# Antibody contacts with a bacterial J domain-containing protein

The target was a bacterial J domain-containing protein.

Target sequence: MTSSRDYYGILGLKESASFEDIKKRFRQLALKYHPDRNPGDPISEEMFKLVAEAYHVLSDQERRRLYDHKGHEGLKERGYRGFKRTADVLRTFSSEFFDFLGIAGTGSQRHPSRGADLCF

Starting antibody Fv, numbered sequentially along each chain: VH: QVQLQQPGAELVKPGASVKLSCKASGYTFTAAMMNWVKQRPGQGLEWIGNINPLSGRINYNEKFKRKATLTVDTSSSTAYMQLSSLTSDDSAVYYCVRLDLRDTSGLYWGQGTLVTVSA VL: DIVMTQAAPSVSVTPGESVSISCRSSKSLVNGAGDTMLYWFLQRPGQSPQLLIYRASNRFSGVPDRFSGSGSGTAFTLRISRVEAEDVGVYYCLQLREYPFTFGAGTKLELK

Predicted starting complex, target first:
């Protein structure tokens, strides 16, 4: 039985998870399925996009609240779409990848969205 | 325990379409890719394509891109494959096959649907 | 496309003895994580396929320990010891390394 808790399951978290739990799991899973570590691997590619989608929804207070109450249908009604390609994930979270994947760089000027997102 | 329920048989006429169903239970539907596989009598197995039930992303074997259309209904945990413009070459058993994305330790096969295309 | 070759279309074995079934791939099935994306399954007469071995060498839950998989890269073997009547059927290998996913042609196991 599929439920509105699918994103929590993708991250291996309970619905009560804190933002820090969500961020920690995203870091772990995004590294595991990163396309640079998994070239030409369709299964890892799909997981990378799913993990990124889960993080994108659960790390934003408004998207998380909508998801918790109305599930995927609520997100869809508001025009939310997941990631089509791994390149889209990498662009969206470029500063997170620099910050928590241990890559020093000048890309840290972009931070995770905590409010309205044009993709929402 | 993972279960994939498919109707046993479909009898259809040439030129028609058929929509095959695969109802899933016993796992988180959106954490797995649903694959479809064709097996003709006395012949091997061919991968048709798969669908990610969460994102809706579909990957087709090029051979089937113009024959098959994959969809899902997450509210009912059901995957669908529509086969169009049926010919006798489409007579086969069609399996849905669940692949767990997280650890890739599970490939669970449905019981298959025998599609018979007959005038 | 990765071509999966099972050179023997059939094998015959005396009950209680052992048999090996071979599968070769046209390209390495090792992914970036070091996993070998090769799967073995059995289709008994009149039944749907069932998984035996995942990632080349791991027995799926509930599969007897007389089934074992080995090999790496491009050459793989399924070994069945103490063959029983319930082992009769067609054995297929499958690669999940890249799209399109592809199967071997199958090897039928028969009892003498």
């Amino acid at each position: 039985m599929t439920s509105s808790r699918d994103y929590y399951g993708i991250l291996g978290l309970k619905e009560s998870a804190s933002f820090e739990d969500i961020k920690k799991r995203f870091r772990q899973l995004a590294l595991k399925y990163h396309p640079d570590r998994n070239p030409g691997d369709p299964i890892s590619e799909e997981m990378f996009k799913l993990v990124a989608e889960a993080y994108h929804v659960l790390s934003d207070q408004e998207r998380r609240r909508l998801y918790d109450h109305k599930g995927h249908e609520g997100l869809k009604e508001r025009g939310y779409r997941g990631f089509k390609r791994t390149a889209d994930v990498l662009r969206t979270f470029s500063s997170e990848f620099f910050d928590f994947l241990g890559i020093a760089g000048t890309g840290s000027q972009r931070h995770p969205s905590r409010g309205a997102d044009l993709c929402f | 325990q993972v279960q994939l329920q498919q109707p046993g048989a479909e009898l259809v006429k040439p030129g028609a379409s058929v929509k095959l169903s695969c109802k899933a239970s016993g796992y988180t539907f959106t954490a797995a890719m649903m694959n479809w596989v064709k097996q003709r009598p006395g012949q091997g197995l061919e991968w048709i394509g798969n669908i990610n039930p969460l994102s809706g992303r579909i990957n087709y074997n090029e051979k089937f891109k113009r024959k098959a259309t994959l969809t899902v209904d997450t509210s009912s945990s059901t995957a669908y494959m529509q086969l169009s413009s049926l010919t006798s070459d489409d007579s086969a058993v069609y399996y849905c096959v669940r692949l767990d994305l997280r650890d890739t330790s599970g490939l669970y096969w449905g019981q298959g649907t025998l599609v018979t295309v007959s005038a | 496309d990765i071509v999966m070759t099972q050179a023997a279309p059939s094998v015959s074995v005396t009950p209680g003895e052992s048999v090996s079934i071979s599968c070769r791939s046209s390209k390495s099935l090792v992914n970036g994580a070091g996993d070998t994306m090769l799967y073995w399954f059995l289709q008994r007469p009149g039944q749907s396929p069932q998984l035996l071995i995942y990632r080349a060498s791991n027995r799926f839950s509930g599969v007897p320990d007389r089934f074992s998989g080995s090999g790496s890269g491009t050459a793989f073997t399924l070994r069945i010891s103490r063959v029983e009547a319930e082992d009769v059927g067609v054995y297929y290998c499958l690669q999940l390394r890249e799209y399109p996913f592809t199967f071997g042609a199958g090897t039928k196991l028969e009892l003498k």

Every structure and binding effect described here was predicted by computation, and none was measured.

## CDR-H3 and its neighbouring loops

The first round swapped heavy-chain arginine 102 to lysine, light-chain asparagine 31 to threonine and light-chain arginine 97 to leucine. Arg102 had hydrogen-bonded to target Tyr33 and the Gly9 backbone, Asn31 to target Asp41, and Arg97 to the backbone of target Pro39 and Gly40. With these swaps, the modelled complex seemed far more loosely bound than the starting design, which remained the baseline. The variant could not be placed reliably, perhaps because several polar anchors had been disturbed together.

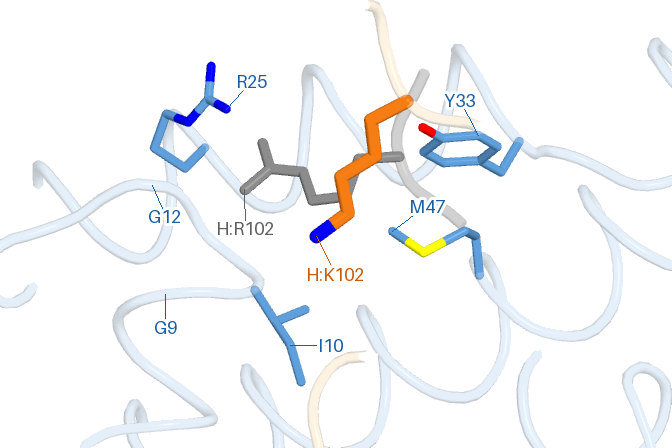
Heavy-chain arginine 102 (gray) to lysine (orange), overlaid on the earlier pose near target Gly9 and Tyr33 (blue). The close-ups each come from a single predicted structure, whose polar contacts are dashed; a bond that most other predictions lack is treated as absent in the text.

Round two changed heavy-chain leucine 54 to isoleucine and light-chain arginine 97 to proline. Leu54 had rested against target Tyr7, Leu50 and His72, while Arg97 held the Pro39–Gly40 loop. Of the two designs, the better predicted binder was the baseline, by far. No dependable pose emerged. Proline cannot donate hydrogen bonds, which may have released that target loop.

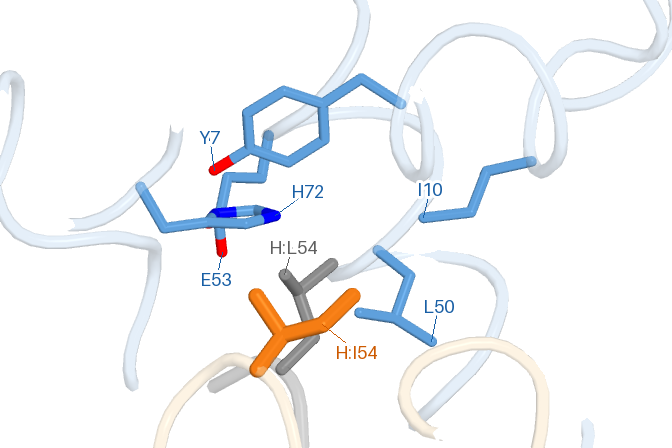
Heavy-chain leucine 54 to isoleucine, overlaid on the earlier pose near target Tyr7, Leu50 and His72.

Round three combined heavy-chain leucine 101 to valine, heavy-chain threonine 104 to serine and light-chain leucine 96 to aspartate. All three original residues had touched target Ile43, and Leu101 also reached Glu46 and Met47. Against the target, this form was predicted to perform much worse than the baseline. Its placement was uncertain, but two shorter side chains and a new charge plausibly made a poorer pocket for the hydrophobic isoleucine.

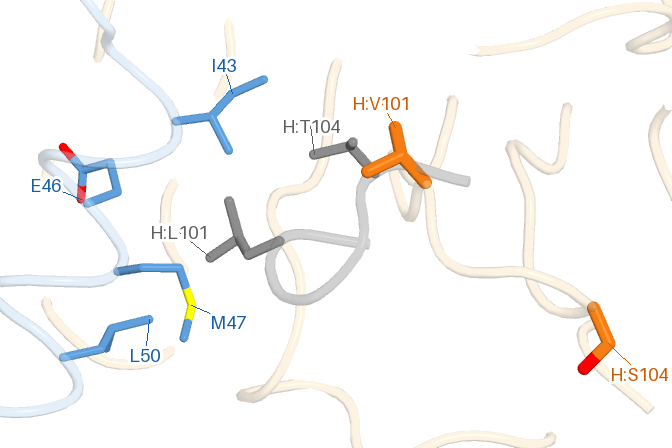
Heavy-chain leucine 101 to valine and threonine 104 to serine, overlaid on the earlier pose near target Ile43 and Met47.

## CDR-H2 and target Glu46

Round four swapped heavy-chain asparagine 52 to valine, arginine 57 to asparagine and leucine 99 to tyrosine. Asn52 had hydrogen-bonded to target Glu46, and Leu99 had touched target Ile43. Arg57 had formed a salt bridge with Glu46 and bonded to the target's Lys84 backbone, but lay against its positively charged Lys49. Once the binder took on these swaps, its predicted engagement was enhanced, and it became the baseline. Val52 packed against Glu46 and Leu50, Asn57 bonded to Glu46 and the Phe83 backbone, and Tyr99 kept the Ile43 contact. Better nonpolar packing and relief of charge repulsion were both possible explanations.

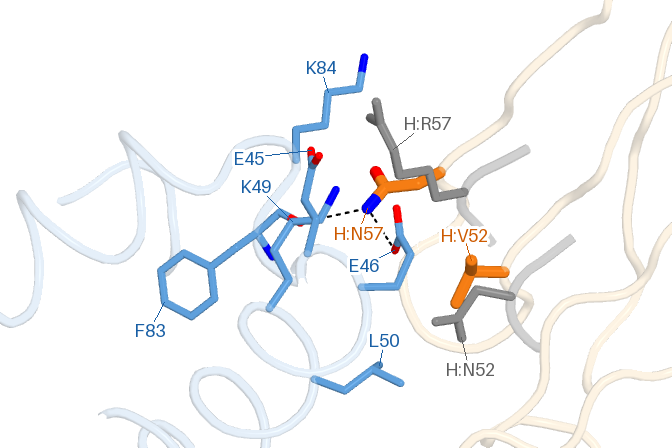
Heavy-chain arginine 57 to asparagine and asparagine 52 to valine, with target Glu46, Lys49 and Leu50.

Round five returned heavy-chain valine 52 to asparagine and asparagine 57 to arginine, both at target Glu46. It also changed heavy-chain arginine 102 to glutamate, where the arginine now lay against target Gly9 and Ile10. With these swaps, the computed complex seemed much more loosely bound, and the baseline stood. No trustworthy pose was available to separate their effects.

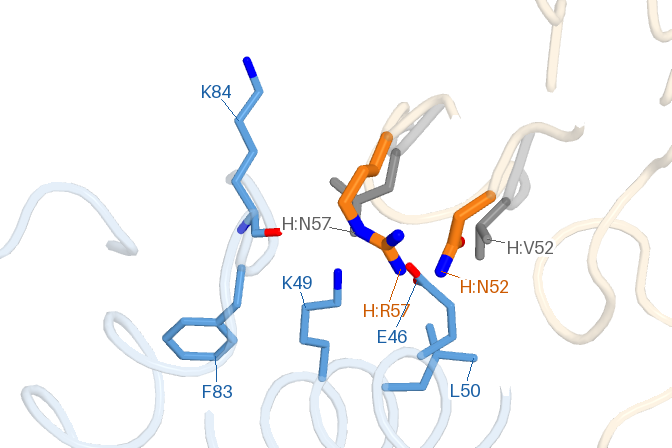
Heavy-chain asparagine 57 to arginine and valine 52 to asparagine, overlaid on the earlier pose near target Glu46 and Lys49.

Round six reverted heavy-chain asparagine 57 to arginine and tyrosine 99 to leucine, at the contacts with target Glu46 and Phe83 and with Ile43, respectively. Between baseline and variant, the better predicted binder was the variant, which was carried forward. Arg57 regained its salt bridge despite the nearby Lys49, heavy-chain Ser55 also bonded to Glu46, and Leu99 and Thr104 touched Ile43. This design differed from the start only by Val52, isolating that swap as beneficial. Valine probably covered the nonpolar stem of Glu46 while its neighbours satisfied the carboxylate.

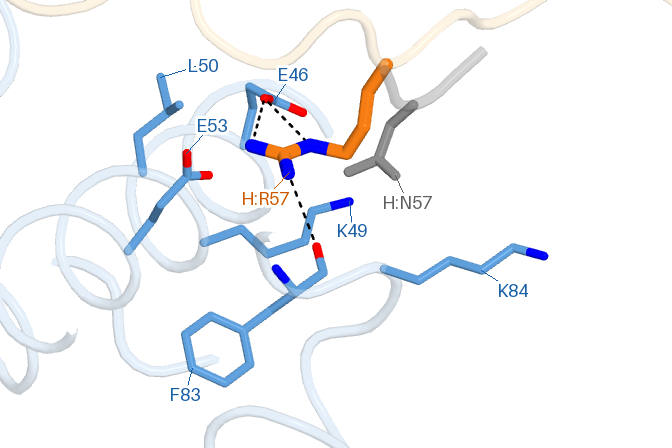
Heavy-chain asparagine 57 to arginine, with target Glu46, Lys49 and Phe83.

Round seven swapped heavy-chain valine 52 to asparagine, leucine 54 to isoleucine and aspartate 103 to asparagine. Val52 had covered target Glu46, Leu54 had met target Asp6, Ile10 and Leu50, and Asp103 had no lasting partner. This form was expected to perform far worse than the baseline. Asn52 bonded to Glu46 but Ser55 no longer did, Ile54 only grazed target Glu53, and Asn103 stayed free. Reduced packing along CDR-H2 was a likely cause.

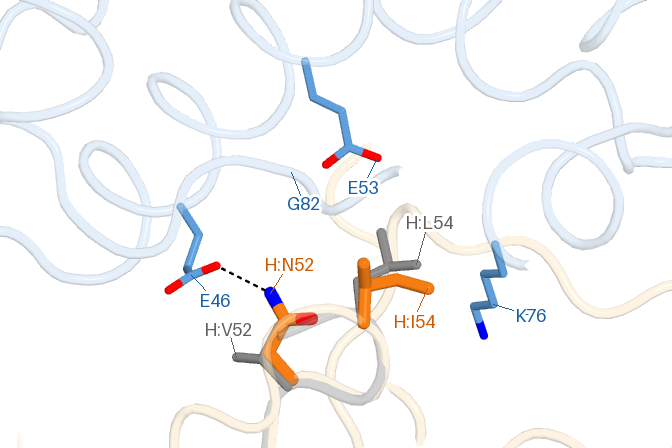
Heavy-chain leucine 54 to isoleucine and valine 52 to asparagine, with the old binder overlaid on the new pose near target Glu46 and Glu53.

Round eight introduced heavy-chain phenylalanine 29 to aspartate, heavy-chain leucine 54 to glycine and light-chain tyrosine 99 to arginine. Phe29 had touched target Ile10, Leu54 the patch around it, and Tyr99 target Pro42. The binder's predicted engagement was roughly preserved, and the baseline was kept. Asp29 and Gly54 made no persistent contacts, whereas Arg99 stayed on Pro42 and added a salt bridge to target Glu45. That bridge and a new bond from heavy-chain Thr30 to target Asp6 may have offset the lost packing.

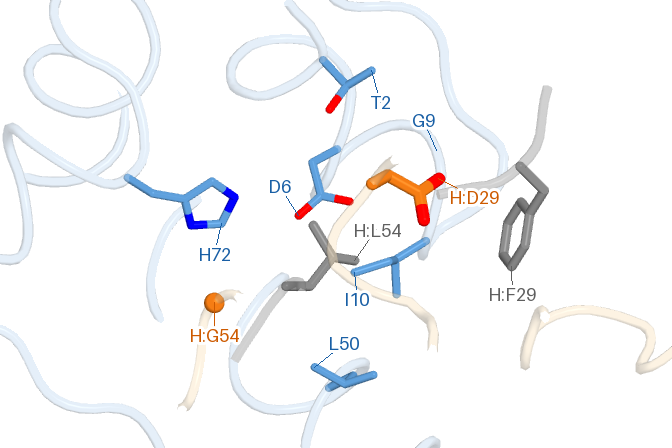
Heavy-chain leucine 54 to glycine and phenylalanine 29 to aspartate, with target Asp6, Ile10 and Leu50.

## The loops around target Pro42 and Ile43

Round nine swapped light-chain methionine 37 to isoleucine, tyrosine 99 to phenylalanine and phenylalanine 101 to serine. Met37 had brushed target Ile43, and both aromatic rings had rested on target Pro42. With these swaps, the modelled complex seemed far more loosely bound than the baseline. Phe99 still met Pro42, but Ile37 and Ser101 fell out of contact. Aromatic rings stack well against proline, so removing one probably contributed.

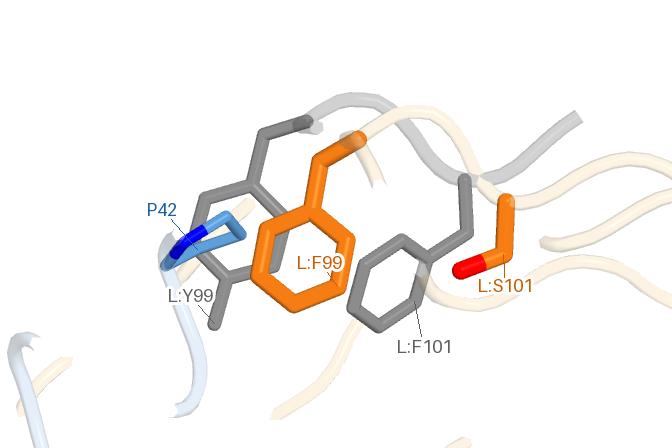
Light-chain tyrosine 99 to phenylalanine and phenylalanine 101 to serine, with target Pro42.

Round ten joined heavy-chain valine 52 to asparagine with light-chain aspartate 35 to asparagine and phenylalanine 101 to tryptophan. Val52 had lain on target Glu46 and Phe101 on target Pro42, while Asp35 had no regular contact. Of the pair, the better predicted binder was the baseline. Asn52 both touched and bonded to Glu46, Asn35 remained free, and Trp101 met Ile43 in place of Pro42. The contacts did not clearly explain the decline, although it agreed with the preference for Val52.

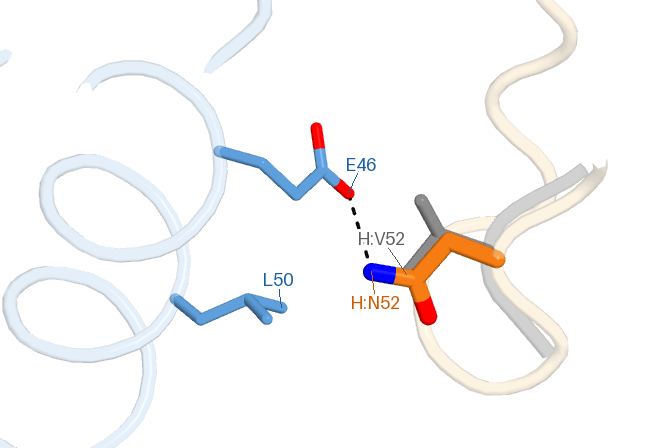
Heavy-chain valine 52 to asparagine, with target Glu46 and Leu50.

Round eleven changed heavy-chain leucine 101 to tyrosine and light-chain arginine 97 to isoleucine. Leu101 had spanned target Ile43, Glu46 and Met47, and Arg97 had bonded to the backbone of target Pro39 and Gly40. Against the target, this form was computed to perform much worse than the baseline. Tyr101 lay against Met47 and Leu50, while Ile97 merely skimmed Gly40 to Pro42. Both the lost backbone bonds and the reduced cover of Ile43 could have mattered.

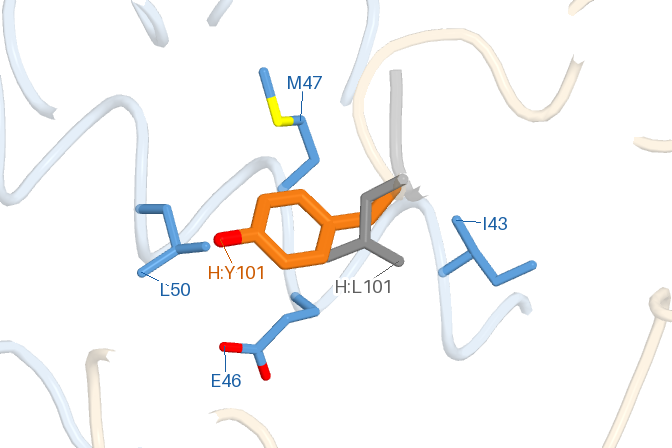
Heavy-chain leucine 101 to tyrosine, with target Ile43, Glu46, Met47 and Leu50.

## The heavy-chain loops and the edges of the site

Round twelve swapped heavy-chain valine 52 to asparagine, isoleucine 58 to threonine and leucine 99 to glycine. Val52 had contacted target Glu46 and Leu99 target Ile43, whereas Ile58 had no consistent partner. The binder's predicted engagement was severely impaired, leaving the baseline in place. The pose was unresolved, but glycine may have left a cavity beside Ile43, compounding the loss of valine.

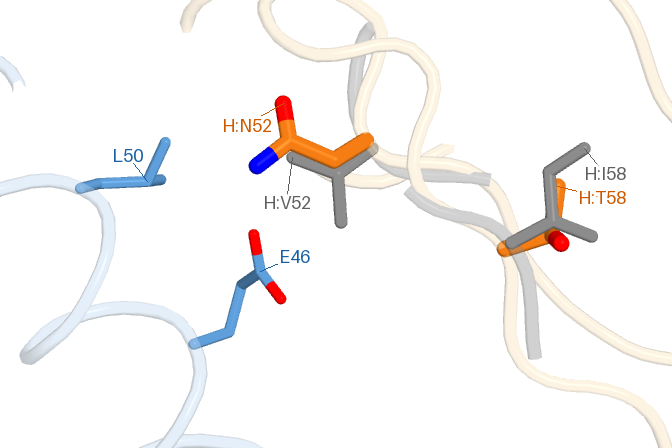
Heavy-chain valine 52 to asparagine and isoleucine 58 to threonine, overlaid on the earlier pose near target Glu46 and Leu50.

Round thirteen changed heavy-chain threonine 28 to valine and valine 52 to proline. Of these, only Val52 had a steady contact, with target Glu46. With the two swaps, the modelled complex seemed more loosely bound than the baseline. Val28 remained free and Pro52 still touched Glu46, but the pose shifted, and heavy-chain Ser55 and Arg57 lost their bonds to that glutamate. Proline's rigid backbone may have reshaped CDR-H2.

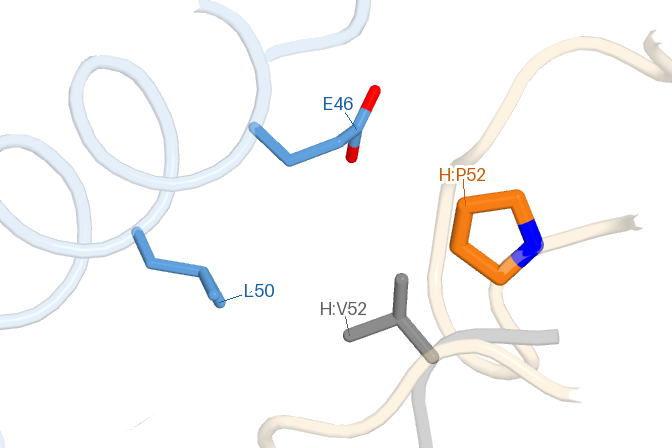
Heavy-chain valine 52 to proline, with target Glu46 and Leu50.

Round fourteen swapped heavy-chain leucine 54 to isoleucine, glycine 56 to aspartate and arginine 102 to glutamate. Leu54 had packed against target Asp6, Ile10 and Leu50, Gly56 had no stable contact, and Arg102 only grazed target Tyr33. Of the two designs, the better predicted binder was the variant, which became the baseline. Ile54 retained Asp6 and Leu50, Glu102 remained marginal, and Asp56 formed a salt bridge with target Lys76. Heavy-chain Thr30 also bonded to Asp6. The new charge pair was the most plausible contributor, since Ile54 and Glu102 had each appeared in poorer variants, but it was never tested alone.

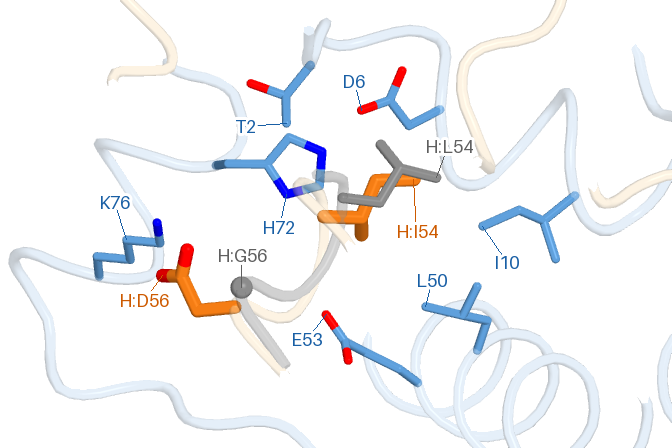
Heavy-chain leucine 54 to isoleucine and glycine 56 to aspartate, with target Asp6, Leu50 and Lys76.

Round fifteen paired heavy-chain proline 53 to threonine with light-chain tyrosine 99 to leucine. Pro53 had touched target Met1, and Tyr99 target Pro42. This form was predicted to perform worse than the baseline. Leu99 kept its contact, but Thr53 left Met1, heavy-chain Tyr27 lost its bond to the Met1 backbone, and Ser55 its bond to Glu46. Pro53 may have helped position the surrounding loops.

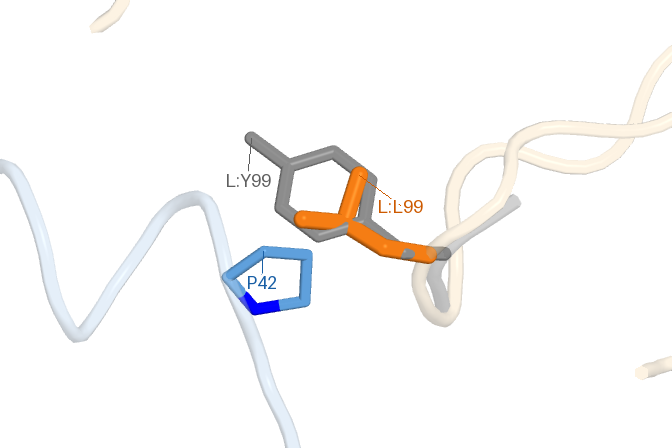
Light-chain tyrosine 99 to leucine, with target Pro42.

Round sixteen combined heavy-chain phenylalanine 29 to methionine, heavy-chain leucine 101 to phenylalanine and light-chain leucine 96 to tyrosine. Phe29 had rested on target Gly9 and Ile10, Leu101 on target Met47, and Leu96 lightly on target Ile43. The binder's expected engagement was greatly impaired relative to the baseline. Phe101 reached Ile43, Glu46, Met47 and Leu50, but Met29 disengaged, Tyr96 only brushed Pro42 and Ile43, and contacts with Met1 were lost. Added bulk at the centre may have unseated the edge of the interface.

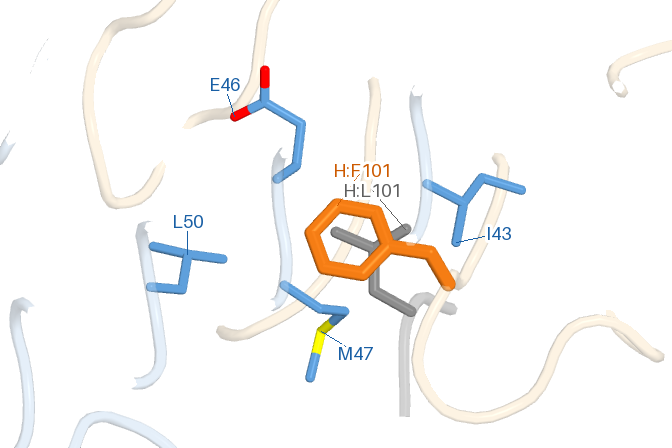
Heavy-chain leucine 101 to phenylalanine, with target Ile43, Glu46, Met47 and Leu50.

## What the target wanted from a binder

The best design came from round fourteen and was predicted to bind far better than the start, with a confidently modelled interface. It carried heavy-chain asparagine 52 to valine, leucine 54 to isoleucine, glycine 56 to aspartate and arginine 102 to glutamate.

Final sequence: VH: QVQLQQPGAELVKPGASVKLSCKASGYTFTAAMMNWVKQRPGQGLEWIGNIVPISDRINYNEKFKRKATLTVDTSSSTAYMQLSSLTSDDSAVYYCVRLDLEDTSGLYWGQGTLVTVSA VL: DIVMTQAAPSVSVTPGESVSISCRSSKSLVNGAGDTMLYWFLQRPGQSPQLLIYRASNRFSGVPDRFSGSGSGTAFTLRISRVEAEDVGVYYCLQLREYPFTFGAGTKLELK

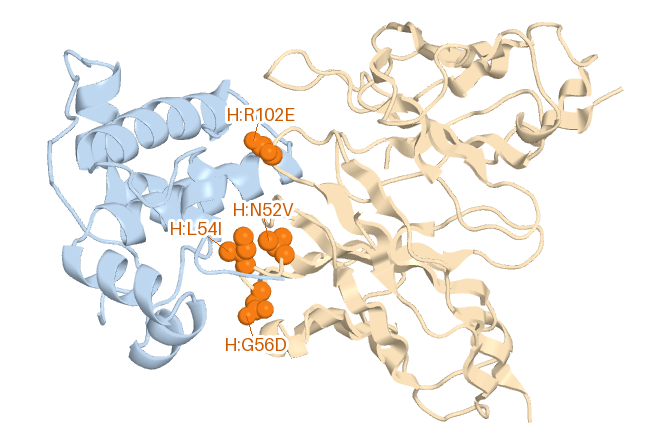
The final complex, with the target pale blue, the binder pale orange and side chains differing from the start as orange spheres.

The predictions favored a snug, nonpolar enclosure for target Pro42, Ile43 and Met47, supplied by heavy-chain Met33, Leu99 and Leu101 and light-chain Tyr99 and Phe101. At target Glu46 they favored heavy-chain Val52 alongside the polar Ser55 and Arg57. Around the edges, they favored hydrogen-bond donation from light-chain Arg97 to the target's Pro39–Gly40 backbone, heavy-chain Pro53 against target Met1, and probably an acid at heavy-chain 56 facing target Lys76. Heavy-chain positions 54 and 102 appeared more tolerant.

The predictions disfavored asparagine or proline at heavy-chain 52, smaller or aromatic replacements for heavy-chain Leu101, nonpolar replacements for light-chain Arg97, and stripping side chains from around target Pro42 and Ile43. Only the advantage of valine over asparagine at heavy-chain 52 was isolated, and the other preferences were inferred from swaps made together.